# Tuning a nanobody against a Panacea domain protein

A tryptophan sits on a strand of our target, a Panacea domain-containing protein from Paenibacillus, right beside an arginine. The starting nanobody meets this pair with CDR2 and CDR3, while CDR1 lies against neighbouring helices.

Target sequence: MRKADSVLLYFLKRRSLSRTEIMKYLYYYEYIHYKHTKRKGTELVFVRWDYGPFEATVYDSLQEYVDSGFLVTNEYINGYGRWACRYTGTCDVDHNLDETEKEVADYVLHEFSTKSFQEMLDLVYSTPPMLKVLEAEEENEGKLLGEVLPMTQTNGTFKRTKAGERGCNQAPCRQRQAPRLRSRVHGSYN

Starting nanobody: QVQLQESGGGTVQPGGSLKLSCSAAPERISLFNVVGWFRQAPGQEREFVAGILTFGTRAYYADSVKGRFTISRDNAMNAVYLQMNSVKAEDTAVYYCAADHQDDLSPDDEDYKYWGQGTQVTVSS

Predicted starting complex, target first:
Amino acid sequence: MRKADSVLLYFLKRRSLSRTEIMKYLYYYEYIHYKHTKRKGTELVFVRWDYGPFEATVYDSLQEYVDSGFLVTNEYINGYGRWACRYTGTCDVDHNLDETEKEVADYVLHEFSTKSFQEMLDLVYSTPPMLKVLEAEEENEGKLLGEVLPMTQTNGTFKRTKAGERGCNQAPCRQRQAPRLRSRVHGSYN
Amino acid sequence: QVQLQESGGGTVQPGGSLKLSCSAAPERISLFNVVGWFRQAPGQEREFVAGILTFGTRAYYADSVKGRFTISRDNAMNAVYLQMNSVKAEDTAVYYCAADHQDDLSPDDEDYKYWGQGTQVTVSS
């Protein structure tokens, strides 16, 4: 079992999360772990993608652990009247994590426990690795899809006197998943 | 970089059947969270047909196709399918596969970032 999978299952034992939430939890774990220890916490290498930090092997792990019964999926109708899905862990994997790894994971759980999805996005997009790539995207006039998020920038020269002071300019509007006007659902579940 | 590809379009008689396929080669279609089928007839707006979460069991259908069309996925074949049964003249359109990384099954075409080129389906007597 990869270290990343142990952290994934640790989160999902404690919170039911969607795929995009899982991605933010694992990214933020890696960021905090590196900030705290100056070493990578897991095997995951996050890249810039359409909706922020992305790591494709996480989806493979989710499917593997659903198939093996370590995870269950919970399908539901969300507040927009649309089908959505969350993952829930069935097994305790605490013994796979050392004291530091649990401390970092618990910090991430606490930080996100009271946040809306948008607040979680704001926190993730304000991290130095994301800000470094977003700065480069301004010069590129477009997203740098596939660009590795540099964890080493957690101690870089990127310091802000007041975060979010320019609003959308400090956190590009694209870091928010677009606040979409929900069209009425014209069909029904089959 | 990522290209969706539809196949299986063609001419079919009223009451007949046709099966459309969507793939994201060389990428896996299961990397997307949601896959939907849309269609557009000449002079009409693009409309939602059916959608599925690639990691769930739920599908969603427009009222106009419910009971006649079935969306399915086969991750081993790396494809999403639209089985079209009991087709009608009003089903004549270009059919598009669309995909995205969003967490919910949206019927709104603006929520999808990745699109195929389309495949023509013609229902003619």

The structures here are models, and each outcome reflects a computed assessment of the interface rather than a measured affinity. Numbering runs sequentially along each chain, not by an antibody scheme. Every substitution is in the binder, and each trial is made from, and compared with, the best design so far.

## Trial 1: F32L + T54D + G56H + R58W

Binder Phe32 and Thr54 graze target Arg19, and Gly56 grazes target Glu75, with which Arg58 forms a salt bridge. With F32L + T54D + G56H + R58W, predicted affinity falls, so the starting design stays. Asp54 pairs with Arg19 and Trp58 lies against Glu75, but the pose shifts and binder Thr57 loses its hydrogen bonds to that glutamate. The loosened grip on Glu75 may outweigh the new ion pair.

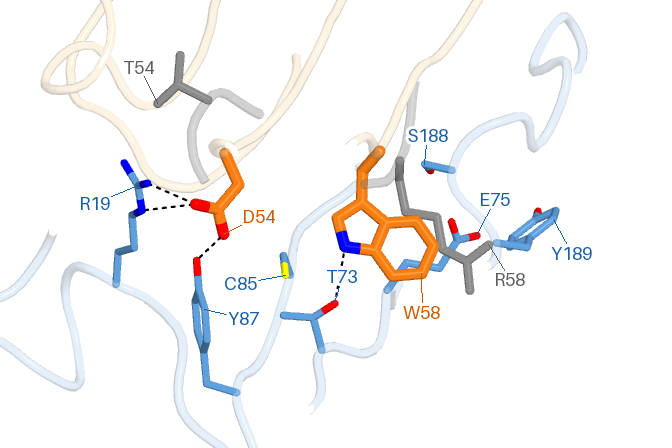
R58W and T54D near target Arg19, Glu75 and Tyr87, with the old binder laid onto the new pose; old side chains are gray, new ones orange and target residues blue. Only one of the repeated predictions is pictured each time, with dashes for its possible hydrogen bonds; the text goes by what most predictions agree on, which may be fewer bonds.

## Trial 2: F55V + T57K + R58W

Binder Phe55 rests on target Arg19, Cys85 and Tyr87, while Thr57 and Arg58 hold Glu75. F55V + T57K + R58W is predicted to diminish binding and is dropped. Val55 keeps the same neighbours with less surface. The backbone hydrogen bonds to Glu75 survive, but the side-chain bonds do not, and binder Leu105 leaves target Trp83. Any of these could contribute.

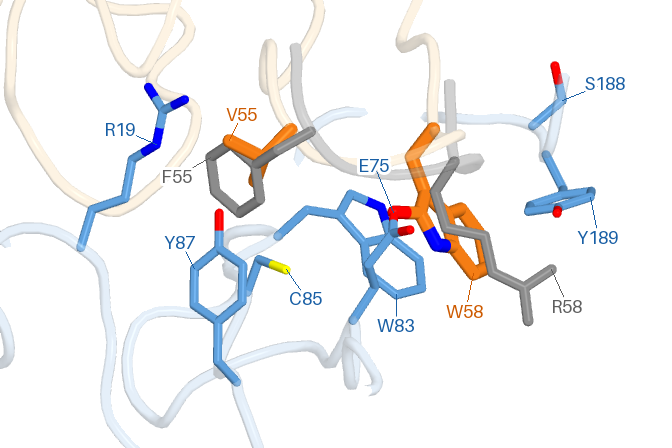
R58W and F55V among target Arg19, Glu75, Cys85 and Tyr87.

## Trial 3: R58K + Q102G

Besides pairing with target Glu75, binder Arg58 leans on Trp83; Gln102 only brushes target Tyr51. Predicted affinity rises with R58K + Q102G, and both carry forward. Lys58 keeps the backbone hydrogen bond and the packing but not the salt bridge, which therefore looks dispensable. Gly102 makes only glancing contact, so the contacts do not explain the gain.

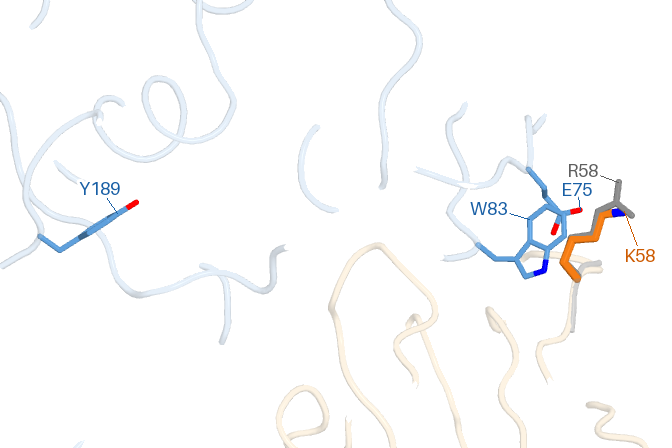
R58K beside target Glu75 and Trp83.

## Trial 4: R28E + L53T + S106K

Binder Arg28 pairs with target Asp60, Leu53 covers Ala84, and Ser106 sits against Arg82. The R28E + L53T + S106K variant is much less likely to bind, by the model, and is discarded. No reliable complex emerges. Like charges may be responsible, since Glu28 would face an aspartate and Lys106 an arginine.

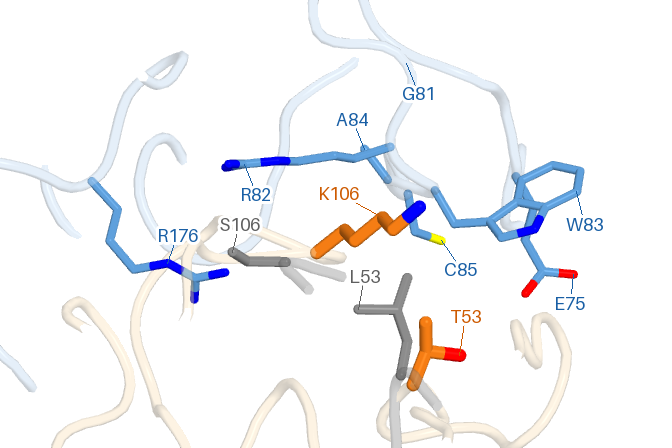
S106K and L53T near target Arg82, Trp83 and Ala84, with the variant laid onto the earlier pose.

## Trial 5: L53F + F55Y + D111G

Binder Leu53 touches target Ala84, Phe55 lies over Arg19, Cys85 and Tyr87, and Asp111 pairs with Arg82. L53F + F55Y + D111G is predicted to boost binding and becomes the best design so far. Phe53 spreads across target Glu75, Trp83, Ala84 and Cys85, Tyr55 keeps the old contacts, and Gly111 makes none that last. In the shifted pose, binder Phe48 and Tyr60 join Trp83, and Tyr60 hydrogen-bonds to Glu75. This aromatic cluster plausibly repays the lost salt bridges to Arg82.

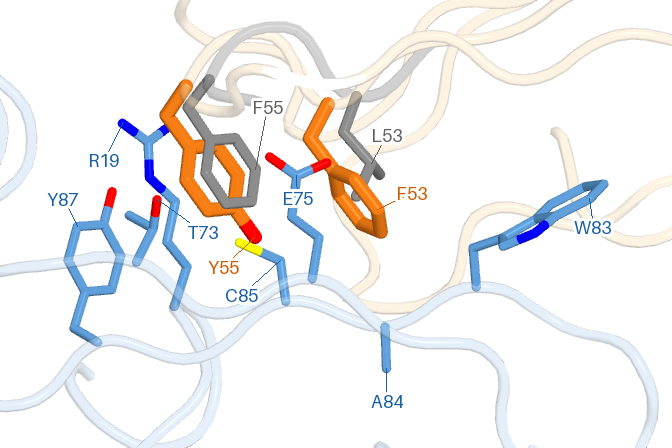
F55Y and L53F near target Arg19, Trp83, Ala84 and Cys85.

## Trial 6: K58Y + H101V + S106E

Binder Lys58 contacts target Glu75, His101 hydrogen-bonds to Trp49 and Asp50, and Ser106 adjoins Arg82. Predicted affinity decreases sharply with K58Y + H101V + S106E, and none is kept. Glu106 gains a salt bridge to Arg82 and Tyr58 reaches target Arg184 and His186, but Val101 retains only Tyr51. The pose moves, breaking binder Asn33's bond to target Tyr59. The lost hydrogen bonds probably matter more than the added contacts.

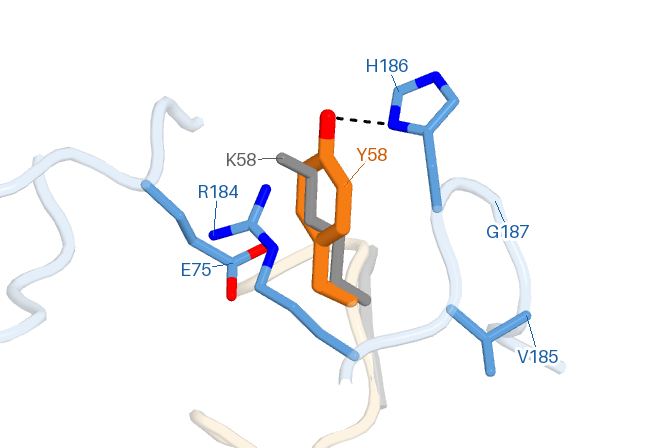
K58Y near target Glu75, Arg184 and His186, with the old binder laid onto the new pose.

## Trial 7: N33D + T57L + Y60F + G102L

Binder Asn33 hydrogen-bonds to target Arg19 and Tyr59, Thr57 and Tyr60 bond to Glu75, and Gly102 skims Thr20 and Tyr51. For N33D + T57L + Y60F + G102L, predicted affinity is far lower, and the set is dropped. The model finds no dependable pose. Removing both hydroxyls that serve Glu75 could be costly, as could a bulky leucine in place of glycine.

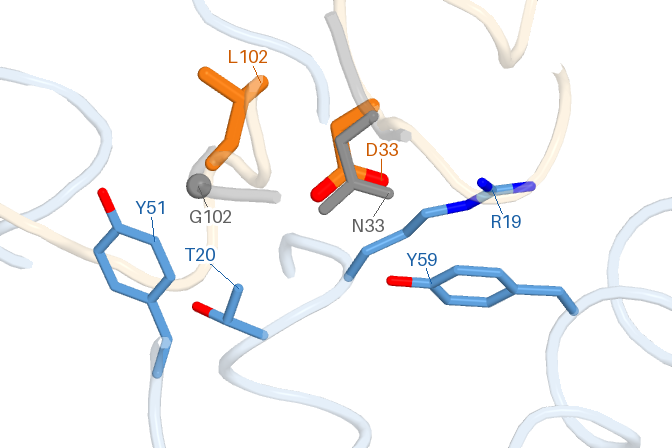
G102L and N33D near target Arg19, Tyr51 and Tyr59, with the variant laid onto the earlier pose.

## Trial 8: N33S + F53S + L105F

Binder Asn33 bridges target Arg19 and Tyr59, while Phe53 and Leu105 both press on Trp83. N33S + F53S + L105F is predicted to diminish binding greatly and is set aside. Ser33 scarcely reaches Arg19, and Ser53 bonds to Glu75 but gives up Ala84 and Cys85. Phe105 keeps the backbone hydrogen bond to Trp83 without the packing. The pose shifts, apparently weakened on both helix and strand.

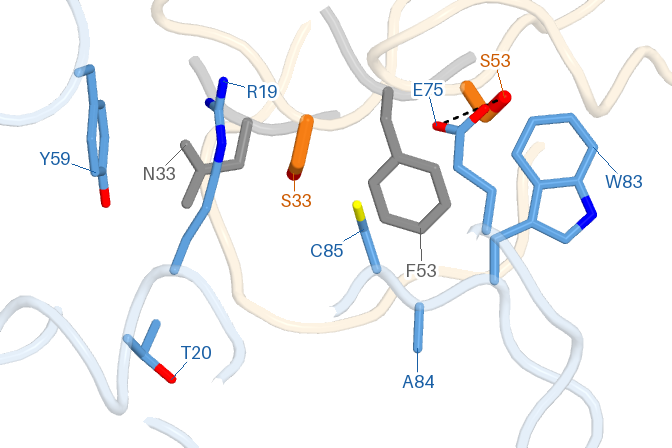
F53S and N33S near target Arg19, Tyr59, Glu75 and Trp83.

## Trial 9: N33F + K113M + Y114V

Besides Asn33's bonds to target Arg19 and Tyr59, binder Lys113 hydrogen-bonds to target Tyr51, close to the like-charged Lys143, and Tyr114 bonds to Asp50. With N33F + K113M + Y114V, predicted affinity falls steeply, and the variant is discarded. Its placement is too uncertain to read. Each substitution swaps a hydrogen-bonding side chain for a nonpolar one, which probably outweighs any relief of charge repulsion.

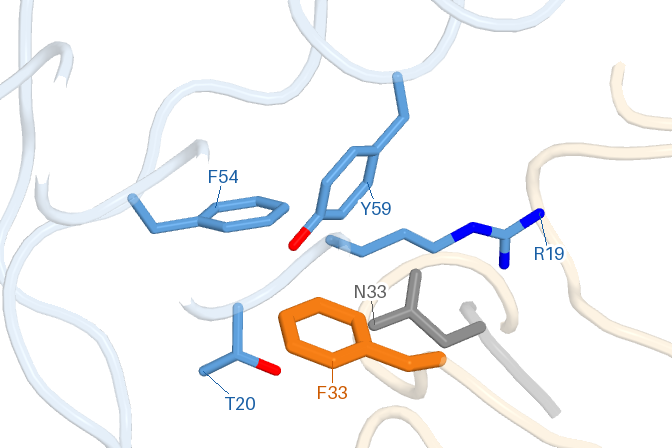
N33F near target Arg19 and Tyr59.

## Trial 10: N33D + L105G

Binder Asn33 links target Arg19 and Tyr59, and Leu105 holds Trp83 through both backbone and side chain. N33D + L105G leaves the nanobody far less likely to bind, by the model, and neither is kept. Asp33 makes a salt bridge with Arg19 but loses Tyr59, while Gly105 all but releases Trp83 and the pose shifts. Charge pairing seems a poor substitute for those contacts, though the effects cannot be separated.

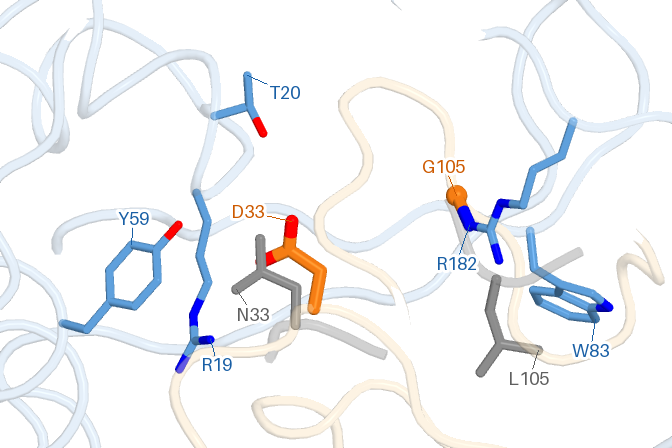
N33D and L105G near target Arg19, Tyr59 and Trp83.

## Trial 11: F53M + T54N + S106D + Y114R

Binder Phe53 spans target Glu75, Trp83, Ala84 and Cys85; Thr54 grazes Arg19, Ser106 touches Arg82, and Tyr114 bonds to Asp50. Predicted affinity is much lower for F53M + T54N + S106D + Y114R, so these are dropped. Asp106 and Arg114 form salt bridges with Arg82 and Asp50, and Asn54 has no steady partner. Met53 covers only Ala84 and Cys85, and binder Phe48 leaves Trp83 as the pose moves. Thinning the aromatic cluster is a likely cost.

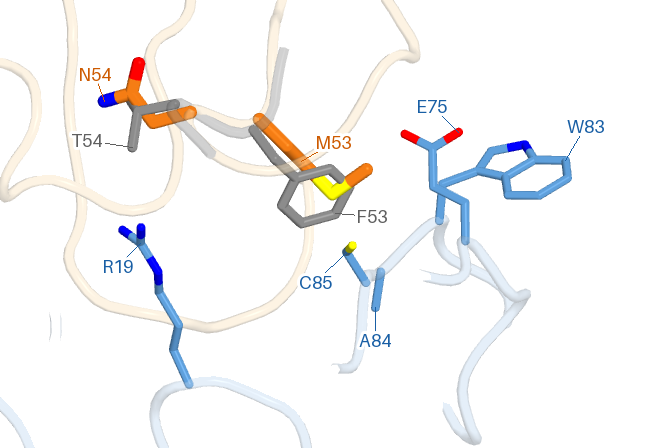
F53M and T54N near target Arg19, Trp83, Ala84 and Cys85.

## Trial 12: R28S + Y55F + K58G + P107S

Binder Arg28 pairs with target Asp60, Tyr55 covers Arg19, Cys85 and Tyr87, Lys58 contacts Glu75, and Pro107 brushes Trp83. Predicted affinity increases with R28S + Y55F + K58G + P107S, giving a new best design so far. Phe55 and Ser107 keep their predecessors' contacts, Gly58 retains the backbone bond to Glu75, and binder Leu31 gains target Phe54. The Asp60 salt bridge and binder Thr57's side-chain bond to Glu75 vanish, so both appear expendable. The gain itself has no clear explanation in the contacts.

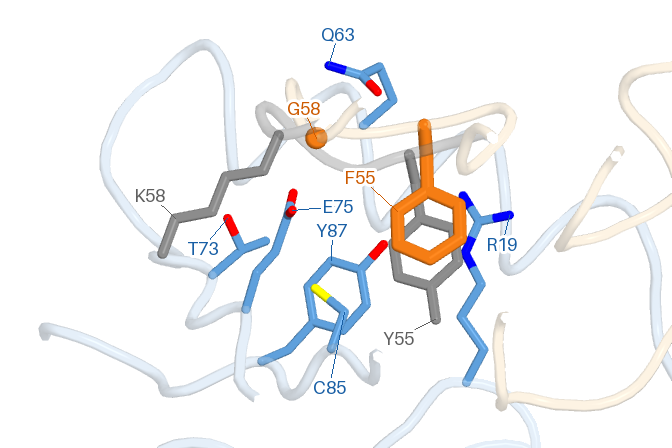
Y55F and K58G near target Arg19, Glu75, Cys85 and Tyr87.

## Trial 13: L31M + T54V + T57D + D103E

Binder Leu31 rests on target Trp49 and Phe54, Thr54 skims Arg19, Thr57's backbone bonds to Glu75, and Asp103 hydrogen-bonds to Ser18 and Thr20. L31M + T54V + T57D + D103E is predicted to diminish binding severely and is discarded. The model cannot settle on a complex. Asp57 may repel Glu75, and the longer Glu103 may overshoot the hydroxyls that aspartate fits.

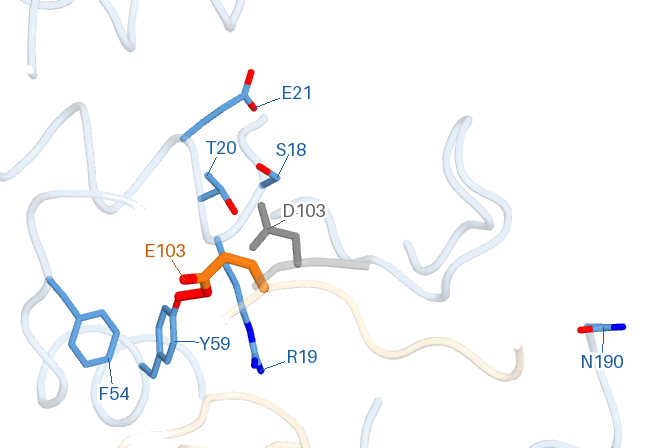
D103E beside target Ser18 and Thr20.

## Trial 14: F55W + H101R

Binder Phe55 lies on target Arg19, Cys85 and Tyr87, and His101 sits against Trp49, Asp50 and Tyr51. With F55W + H101R, predicted affinity decreases, and neither carries forward. Trp55 adds target Thr73, while Arg101 keeps the packing but loses histidine's hydrogen bonds. The larger side chains may displace the binder, which loses Thr57's bond to target Glu75 and Asp104's salt bridge to target Arg82.

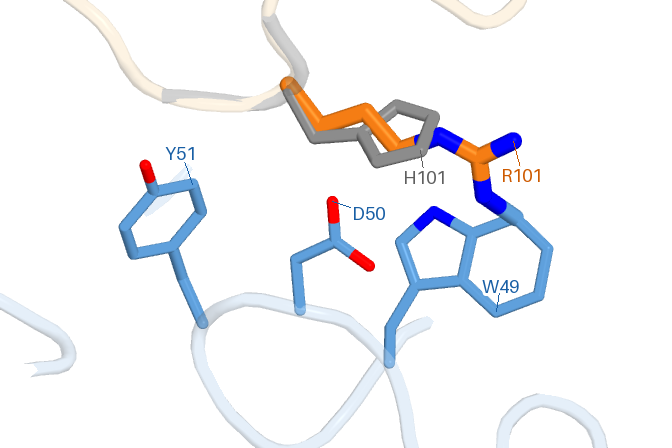
H101R against target Trp49, Asp50 and Tyr51.

## Trial 15: Y60M + D100S

Binder Tyr60 bonds to target Glu75 and lies against Trp83, and Asp100 bonds to target Tyr51. Predicted affinity falls a long way with Y60M + D100S, so both are dropped. Neither new residue holds a lasting contact, and binder His101 loses its bond to target Asp50. Stripping contacts from both patches probably explains the loss.

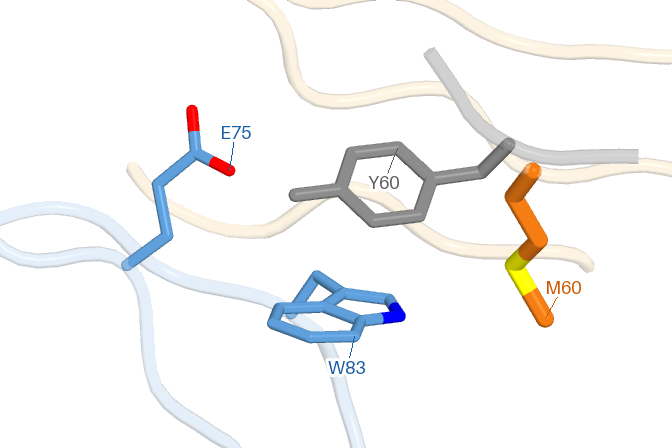
Y60M near target Glu75 and Trp83.

## The resulting design

The overall best comes from trial 12 and differs from the start by R28S + L53F + R58G + Q102G + P107S + D111G. Its modelled interface is confident, and its predicted affinity is far higher than the starting nanobody's.

Final nanobody: QVQLQESGGGTVQPGGSLKLSCSAAPESISLFNVVGWFRQAPGQEREFVAGIFTFGTGAYYADSVKGRFTISRDNAMNAVYLQMNSVKAEDTAVYYCAADHGDDLSSDDEGYKYWGQGTQVTVSS

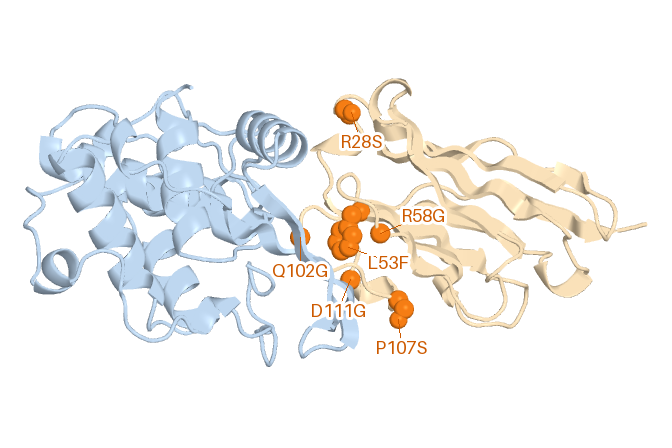
The whole final complex, with the target pale blue, the binder pale orange and the side chains that differ from the start as orange spheres.

## What this target wants

Substitutions always came in groups, so single-position preferences are inferences. Around target Trp83, the predictions favor aromatics at binder positions 53 and 60, with Tyr60's hydroxyl reaching Glu75, and leucine at 105. Glu75 also takes backbone hydrogen bonds from binder 57 and 58, and 58 needs no side chain. At target Arg19, they favor binder Asn33, which also reaches Tyr59, and phenylalanine or tyrosine at 55.

In CDR3, they favor keeping Asp100, His101 and Tyr114 against the target's Trp49–Tyr51 loop, Asp103 at Ser18 and Thr20, and Asp104 at Asn78 and Arg82.

The predictions argue against aromatics at binder 58, charge at 106, and replacing Asn33 or His101. Above all, they discourage trading fitted hydrogen bonds and aromatic packing for new salt bridges.